# Editing a nanobody against a phage tail assembly protein

The surface this nanobody covers is made of two largely hydrophobic helical stretches, bordered by loops, a short strand and some charged side chains. It belongs to a phage tail assembly protein from Pseudomonadota.

Target sequence: MTDKTPIAAAVSDALDPNTVTLDYPIQRGDQVINTVKLRKPNAGELRGIKLVDLLQMDVSAVAALLPRITEPTLTAADVNRLDPADLVAIGTLTAGFFLPKAQREFLTA

Starting nanobody: QVQLVESGGGLVQAGGSLRLSCAASGYTSSIINMGWFRQAPGKEREGVAAMNWGSGSTLYADSVKGRFTISRDKGKNTVYLQMDSLKPEDTATYYCAAKAPSGRYRLTLQWGQGTQVTVSS

In silico complex, binder last:
Amino acid sequence: MTDKTPIAAAVSDALDPNTVTLDYPIQRGDQVINTVKLRKPNAGELRGIKLVDLLQMDVSAVAALLPRITEPTLTAADVNRLDPADLVAIGTLTAGFFLPKAQREFLTA
Amino acid sequence: QVQLVESGGGLVQAGGSLRLSCAASGYTSSIINMGWFRQAPGKEREGVAAMNWGSGSTLYADSVKGRFTISRDKGKNTVYLQMDSLKPEDTATYYCAAKAPSGRYRLTLQWGQGTQVTVSS
Repeated sequence: MTDKTPIAAAVSDALDPNTVTLDYPIQRGDQVINTVKLRKPNAGELRGIKLVDLLQMDVSAVAALLPRITEPTLTAADVNRLDPADLVAIGTLTAGFFLPKAQREFLTA
Repeated sequence: QVQLVESGGGLVQAGGSLRLSCAASGYTSSIINMGWFRQAPGKEREGVAAMNWGSGSTLYADSVKGRFTISRDKGKNTVYLQMDSLKPEDTATYYCAAKAPSGRYRLTLQWGQGTQVTVSS
């Protein structure tokens, strides 16, 4: 845990549109992960992962990608222990990174 | 979509108190989190306090912990920021923000217009 502005960052993170608040926080030793921030992957981070599998929320594909794009970094073990509702929330935002802007807006209308 | 209107700002002497209000309207049932940010001239906007709308859990910046309290009235779809023991460095424009869905795959952060708080020494 860094000593910089961790509480100020936590406030900003809680309101960040790319951050998911977990219904079932992850226990990591003495620390509890309540929120997970997602970053848009670059092409290299998608190596070995089929985009169709991410769009269909394939658990193996999501588990392969999330360690590369999450803050705090989730291990594959962390992803495999996520509550299904939290996995769906994370997978949904992840899929949104791959949909064209027009397609996302059309589906919301 | 959610619309946010802040009120309650003003001029106050150091050591004084103010209570900010932020009324949410529109599709408020979808709100996930609400919070307060502030921005002083020449500085970056910083988070002050946040609340998970469902659970009521709160977070505070270290600089305001113990002095500021975020609270809500769910019946009025309103979030409050009680600011006590105000210091000149608290002088800023305070913005209310709400995190809510934007379509099926994304979230968005909606902002209010801001309300000025000036703390004189």

Every structure here is predicted, and each verdict on binding is computed from the modelled interface rather than measured. Numbering runs sequentially along each chain, not by an antibody scheme.

Each candidate edits the baseline, the best binder so far, and its edits carry forward only if it comes out ahead. CDR1, CDR2 and CDR3 are the binder's variable loops.

## 1. How do N to I at position 33, R to N at position 106 and L to I at position 109 fare?

Predicted affinity falls sharply. In the baseline, CDR3's R106 hydrogen-bonds to target N18 and the L93 backbone, and lies against target G96, F97 and R104. Binder L109 rests on target L15, which CDR1's N33 grazes. Asparagine may be too short to replace arginine, but the candidate cannot be placed reliably, and no edit is isolated.

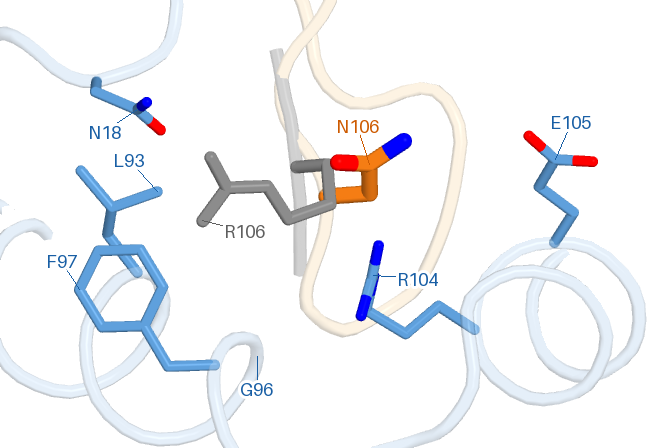
R to N at position 106 near target N18, L93 and F97, with the old side chain gray, the new one orange and target residues blue. In every panel, a dashed line is a polar contact in that particular model; the text goes by what most predictions agree on, which may be fewer bonds.

## 2. What does L to T at position 59 do?

The candidate comes out behind in the prediction. CDR2's L59 only brushes target A10, V11 and A14, whereas threonine settles against A10 and V11. That closer contact does not explain the decline, though binder R106 also loses touch with target R104, which may contribute.

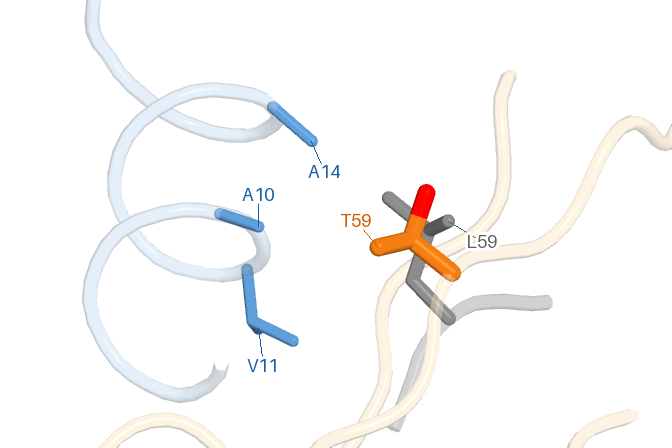
L to T at position 59 beside target A10, V11 and A14.

## 3. What follows from G to Q at position 35, R to K at position 104 and L to P at position 107?

The modelled interface deteriorates badly, leaving no dependable arrangement. Beforehand, binder G35 skims target L15, binder R104 skims target T92, and binder L107 covers target P17 and L93. Glutamine could crowd the helix, or proline could distort CDR3.

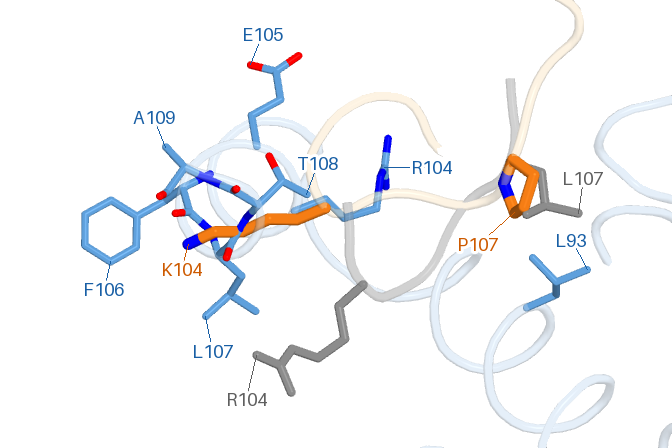
L to P at position 107 and R to K at position 104, laid onto the earlier pose, with target L93 and R104 through A109.

## 4. How does Y to T at position 105 compare?

It comes out far behind in the prediction. CDR3's Y105 spreads across target T92, A95, G96 and L99. Small residues such as alanine and glycine leave a shallow surface suited to a ring. Threonine probably cannot span it, although its own contacts are uncertain.

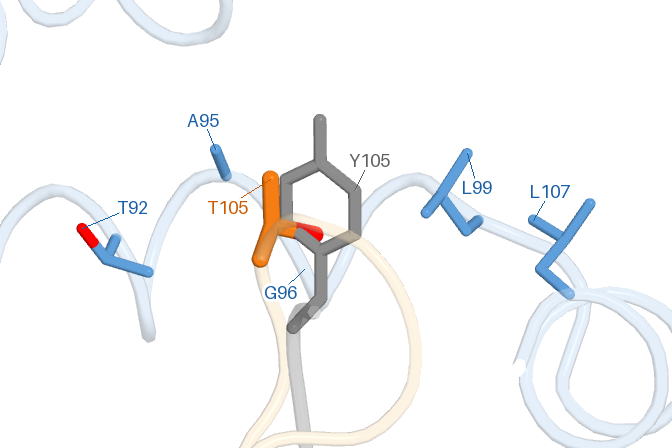
Y to T at position 105 with target T92, A95, G96 and L99.

## 5. What about S to T at position 57, Y to F at position 105 and R to S at position 106?

Predicted affinity falls steeply, and the binder's placement becomes unclear. CDR2's S57 has no lasting target contact to lose. Phenylalanine keeps the ring at 105 without its hydroxyl, while serine gives up arginine's reach toward target N18 and L93. Either loss could matter.

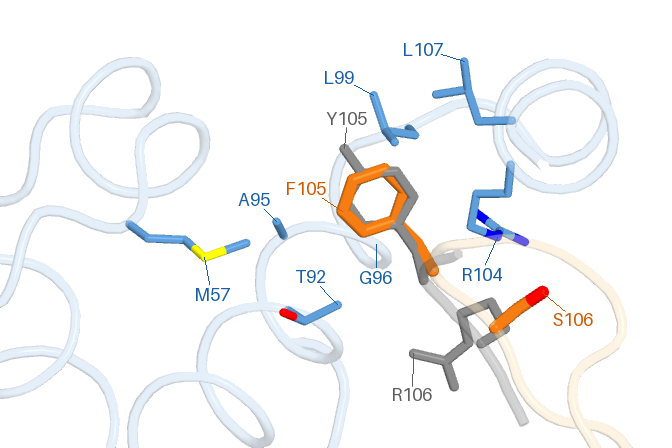
Y to F at position 105 and R to S at position 106 near target T92, G96 and R104.

## 6. What happens with G to D at position 103?

The modelled interface improves, and this candidate becomes the baseline. Glycine makes no steady contact from this CDR3 position, but aspartate lies against target R104 and forms a salt bridge with it. Binder Y105 also gains contact with that arginine, suggesting that the charge pair holds it beside the ring.

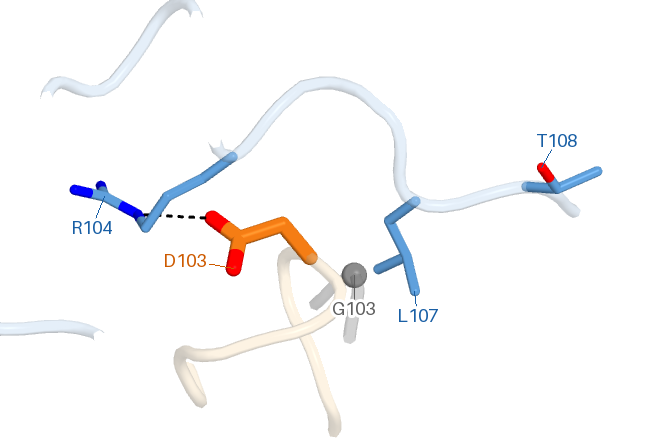
G to D at position 103 with target R104, L107 and T108.

## 7. How do Y to R at position 27, Y to H at position 105 and L to Y at position 107 compare?

They come out far behind in the prediction, with no trustworthy pose. CDR1's Y27 lacks steady contact, so suspicion falls on CDR3. Histidine offers a smaller, more polar ring to the patch around target G96, and tyrosine brings a hydroxyl toward nonpolar target P17 and L93.

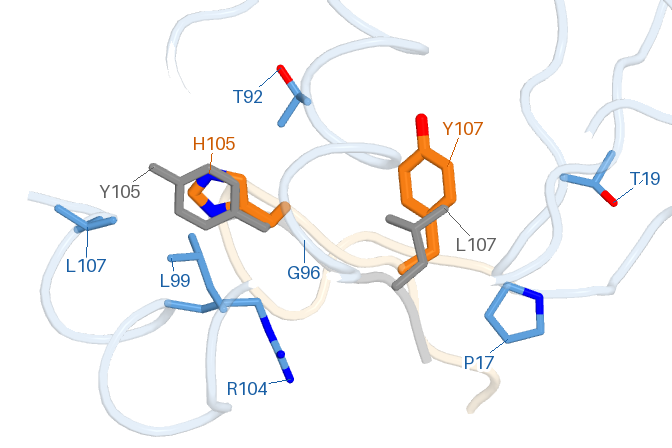
Y to H at position 105 and L to Y at position 107 near target P17, G96 and L99.

## 8. What does R to S at position 106 do alone?

Predicted affinity falls. Serine hydrogen-bonds to target R104 but loses arginine's bonds to target N18 and the L93 backbone, along with its packing around G96 and F97. The new bond apparently cannot replace what a long side chain supplies.

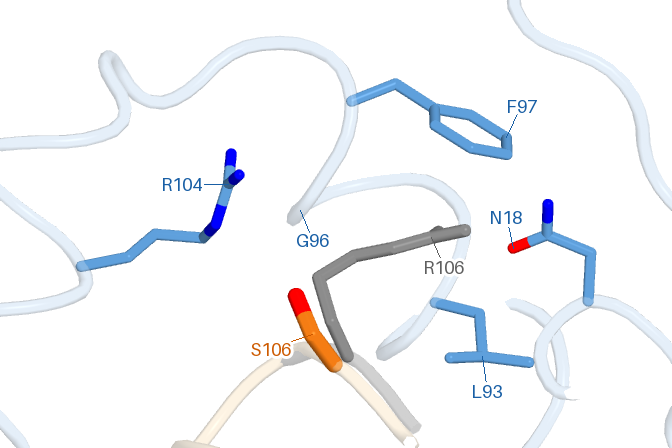
R to S at position 106 with target N18, L93, F97 and R104.

## 9. What comes of A to F at position 50, S to M at position 102 and L to W at position 107?

Predicted affinity rises, and all three edits join D103 in the baseline. In CDR2, A50 reaches only target L15, while F50 also covers V11 and A14. In CDR3, W107 keeps leucine's contacts with target P17 and L93 and adds V20. Binder M102 just grazes target R104, where serine has no steady contact. The larger rings plausibly bury more hydrophobic surface, but no single edit can take the credit.

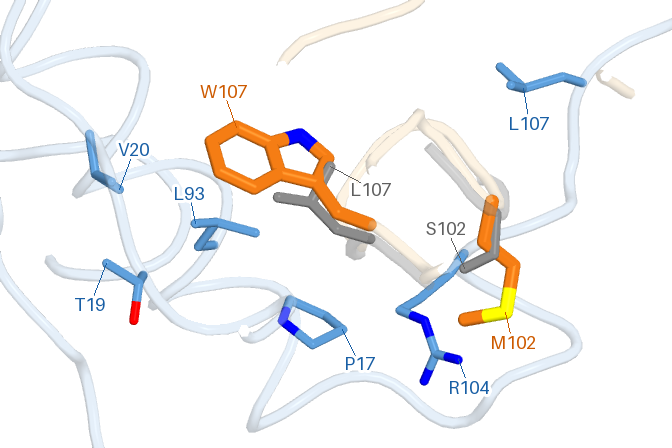
L to W at position 107 and S to M at position 102 with target P17, V20, L93 and R104.

## 10. How do L to I at position 59, R to K at position 106 and L to T at position 109 fare?

The modelled interface deteriorates severely, and the new contacts cannot be read reliably. Isoleucine moves a branch near target V11, lysine lacks arginine's broad hydrogen-bonding tip, and threonine offers target L15 less hydrophobic surface. Their separate effects are unresolved here.

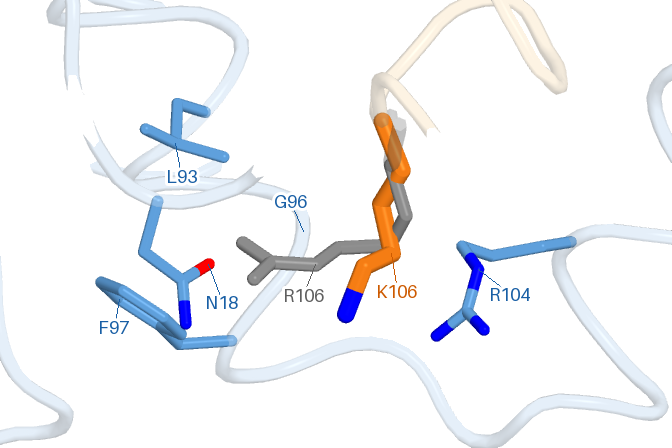
R to K at position 106 near target N18, L93 and G96.

## 11. What is the effect of K to R at position 99?

Predicted affinity falls sharply, with no credible placement of the binder. CDR3's K99 hydrogen-bonds to the backbone of target A14, D16 and T19 while leaning on L15. Lysine's compact ammonium group probably fits this cluster of carbonyls in a way that arginine's wide, flat tip cannot, despite the equal charge.

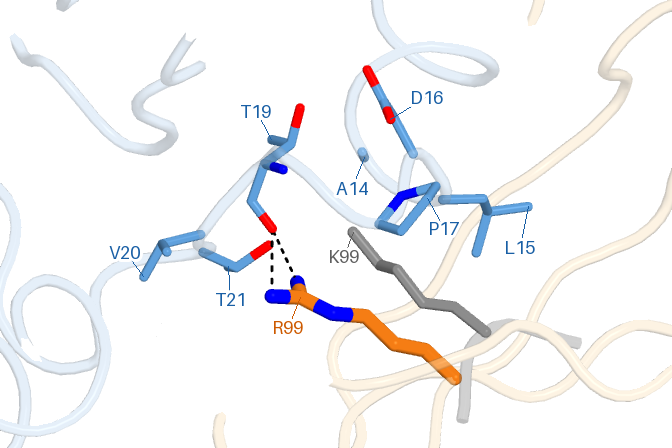
K to R at position 99 with target A14, L15, D16 and T19.

## 12. What if K to R at position 99 comes with R to K at position 104 and Y to F at position 105?

This candidate comes out far behind in the prediction, its pose uncertain. Binder R104 only brushes target T92 and L107, and F105 retains a ring for the patch around target G96. The edit at 99 is damaging enough alone, so little can be inferred about its companions.

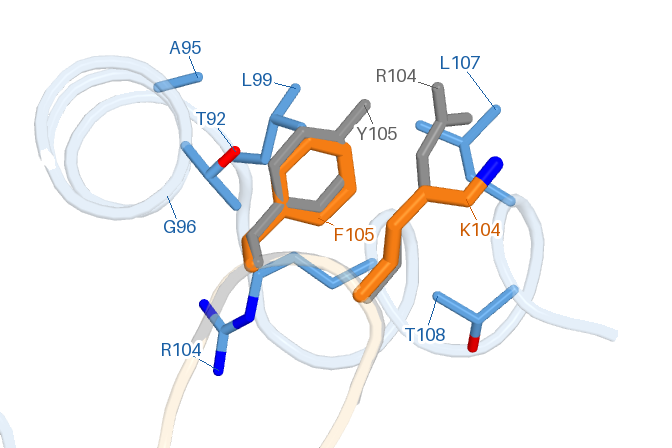
Y to F at position 105 and R to K at position 104 near target T92, G96 and L107.

## 13. What follows from L to Y at position 59, M to W at position 102 and D to Q at position 103?

The modelled interface deteriorates greatly. Neutral glutamine cannot keep the salt bridge to target R104, and bulky rings replace side chains that only skim the target. Lost charge pairing and crowding are both plausible, with no dependable structure to decide between them.

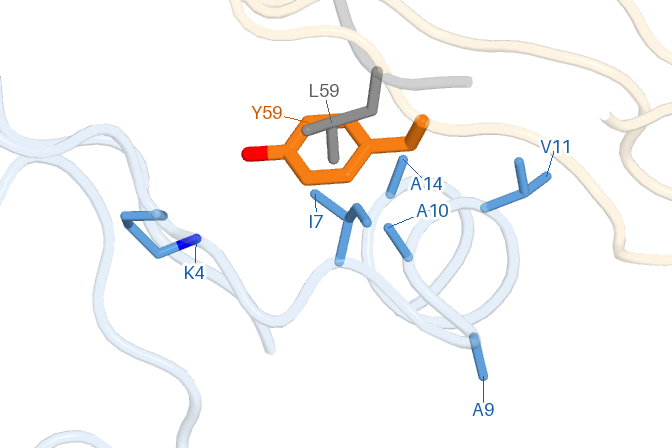
L to Y at position 59 beside target A9, V11 and A14.

## 14. How does N to V at position 33 compare?

It comes out far behind in the prediction and cannot be positioned with confidence. Binder N33 makes only glancing contact with target A14, L15 and T21, which does not explain so large an effect. It may help shape the binder's own loops.

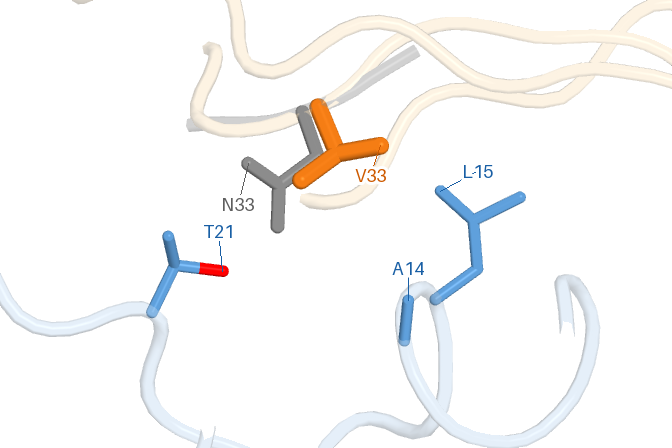
N to V at position 33, laid onto the earlier pose, with target A14, L15 and T21.

## 15. What does D to G at position 103 do?

Predicted affinity falls. The salt bridge to target R104 disappears, and glycine merely grazes target T108. This reversal of candidate 6 supports the value of aspartate even with F50, M102 and W107 in the binder.

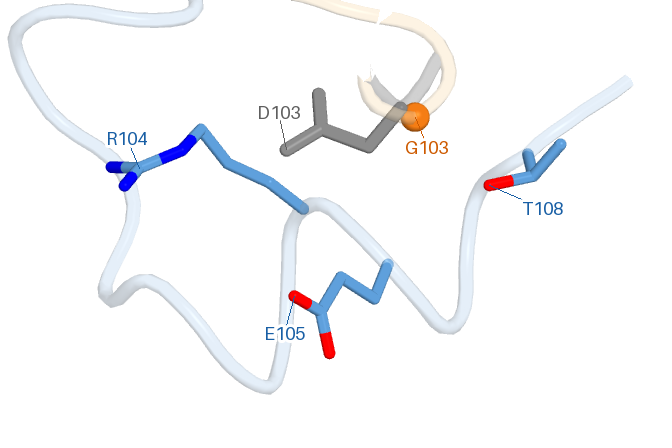
D to G at position 103 with target R104, E105 and T108.

## 16. What happens with L to W at position 59?

The modelled interface deteriorates badly, leaving the pose in doubt. Binder L59 lightly touches target A9, V11 and A14, and tryptophan may be too bulky there. Since the smaller threonine also trails, leucine's size and shape may suit this spot.

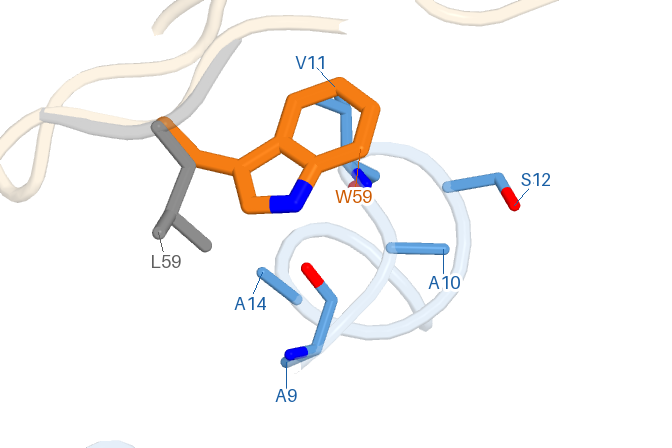
L to W at position 59, laid onto the earlier pose, with target A9, V11 and A14.

## 17. How does R to K at position 106 fare alone?

Predicted affinity holds about level, and the baseline keeps arginine. Lysine stays against target G96 and R104 but loses the F97 contact and the hydrogen bonds to N18 and L93. Given serine's decline, length or positive charge seems to matter more than those bonds. Candidate 10's fall therefore probably involves its other edits.

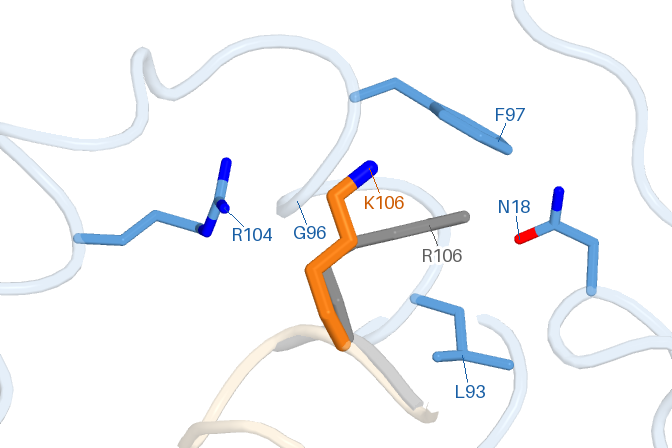
R to K at position 106 with target N18, G96, F97 and R104.

## 18. What about N to H at position 33, G to A at position 35 and Y to L at position 105?

The candidate comes out far behind in the prediction, with no reliable arrangement. Both CDR1 edits add bulk near target L15, while leucine removes the ring lying across target G96 and its neighbours. Any of these could contribute.

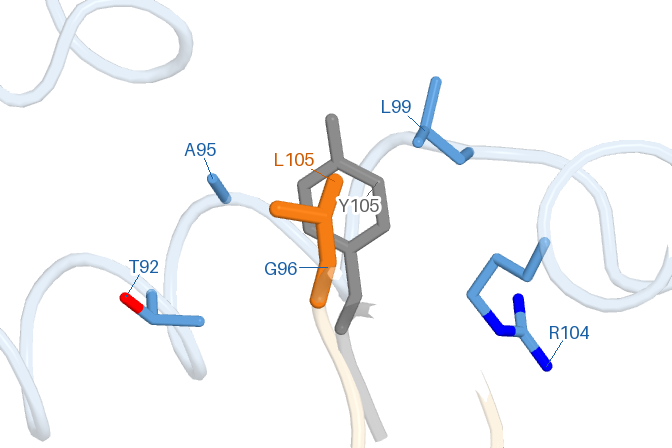
Y to L at position 105 with target T92, A95, G96, L99 and R104.

## 19. What comes of N to P at position 33, D to L at position 103 and R to T at position 106?

Predicted affinity falls steeply, and the new contacts are uncertain. Proline constrains CDR1, leucine cannot form a salt bridge with target R104, and threonine lacks arginine's reach. Each position has proved sensitive to a single edit, so the costs may accumulate.

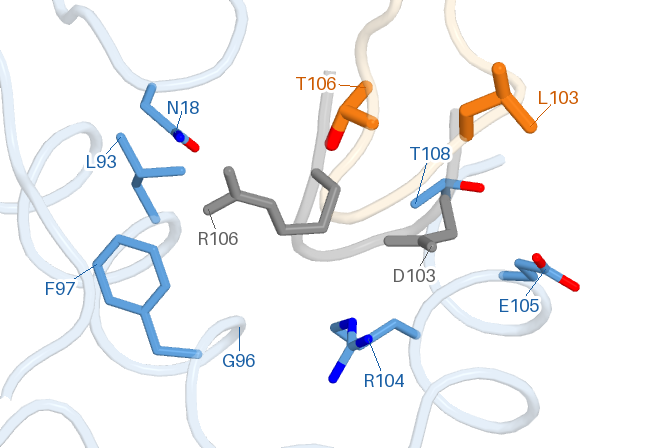
R to T at position 106 and D to L at position 103 near target N18, G96 and R104.

## What this target wants from a binder

Candidate 9 is the best overall, carrying A to F at position 50, S to M at position 102, G to D at position 103 and L to W at position 107. It comes out far ahead of the start in the prediction, with moderate confidence in its modelled interface.

Final nanobody: QVQLVESGGGLVQAGGSLRLSCAASGYTSSIINMGWFRQAPGKEREGVAFMNWGSGSTLYADSVKGRFTISRDKGKNTVYLQMDSLKPEDTATYYCAAKAPMDRYRWTLQWGQGTQVTVSS

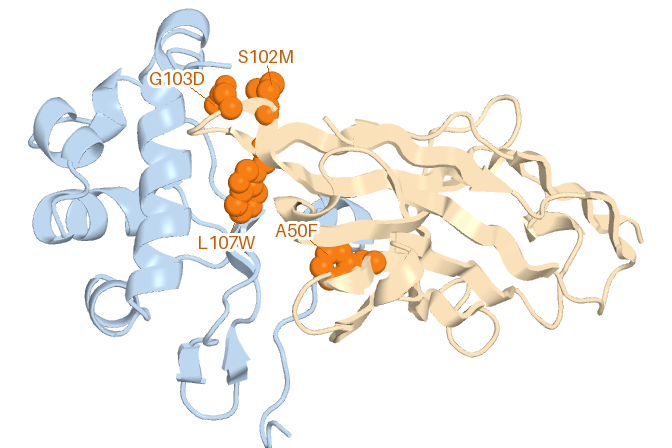
The final complex, with the target pale blue, the binder pale orange and side chains that differ from the start as orange spheres.

The predictions favor hydrophobic cover around target L15, supplied by binder F50, L109 and framework residue F37, with W107 over target P17, V20 and L93. The benefit of F50 and W107 appears only jointly, alongside M102.

They also favor a CDR3 with lysine at 99 to engage the target's backbone, aspartate at 103 to pair with target R104, and tyrosine at 105 across the shallow patch around target G96. Position 106 does best with a long, positive side chain, either arginine or lysine.

Single edits argue against arginine at 99, threonine at 105, glycine at 103 and serine at 106. They also warn against valine at 33 and threonine or tryptophan at 59: in these models, even a residue in light contact with the target can be costly to change.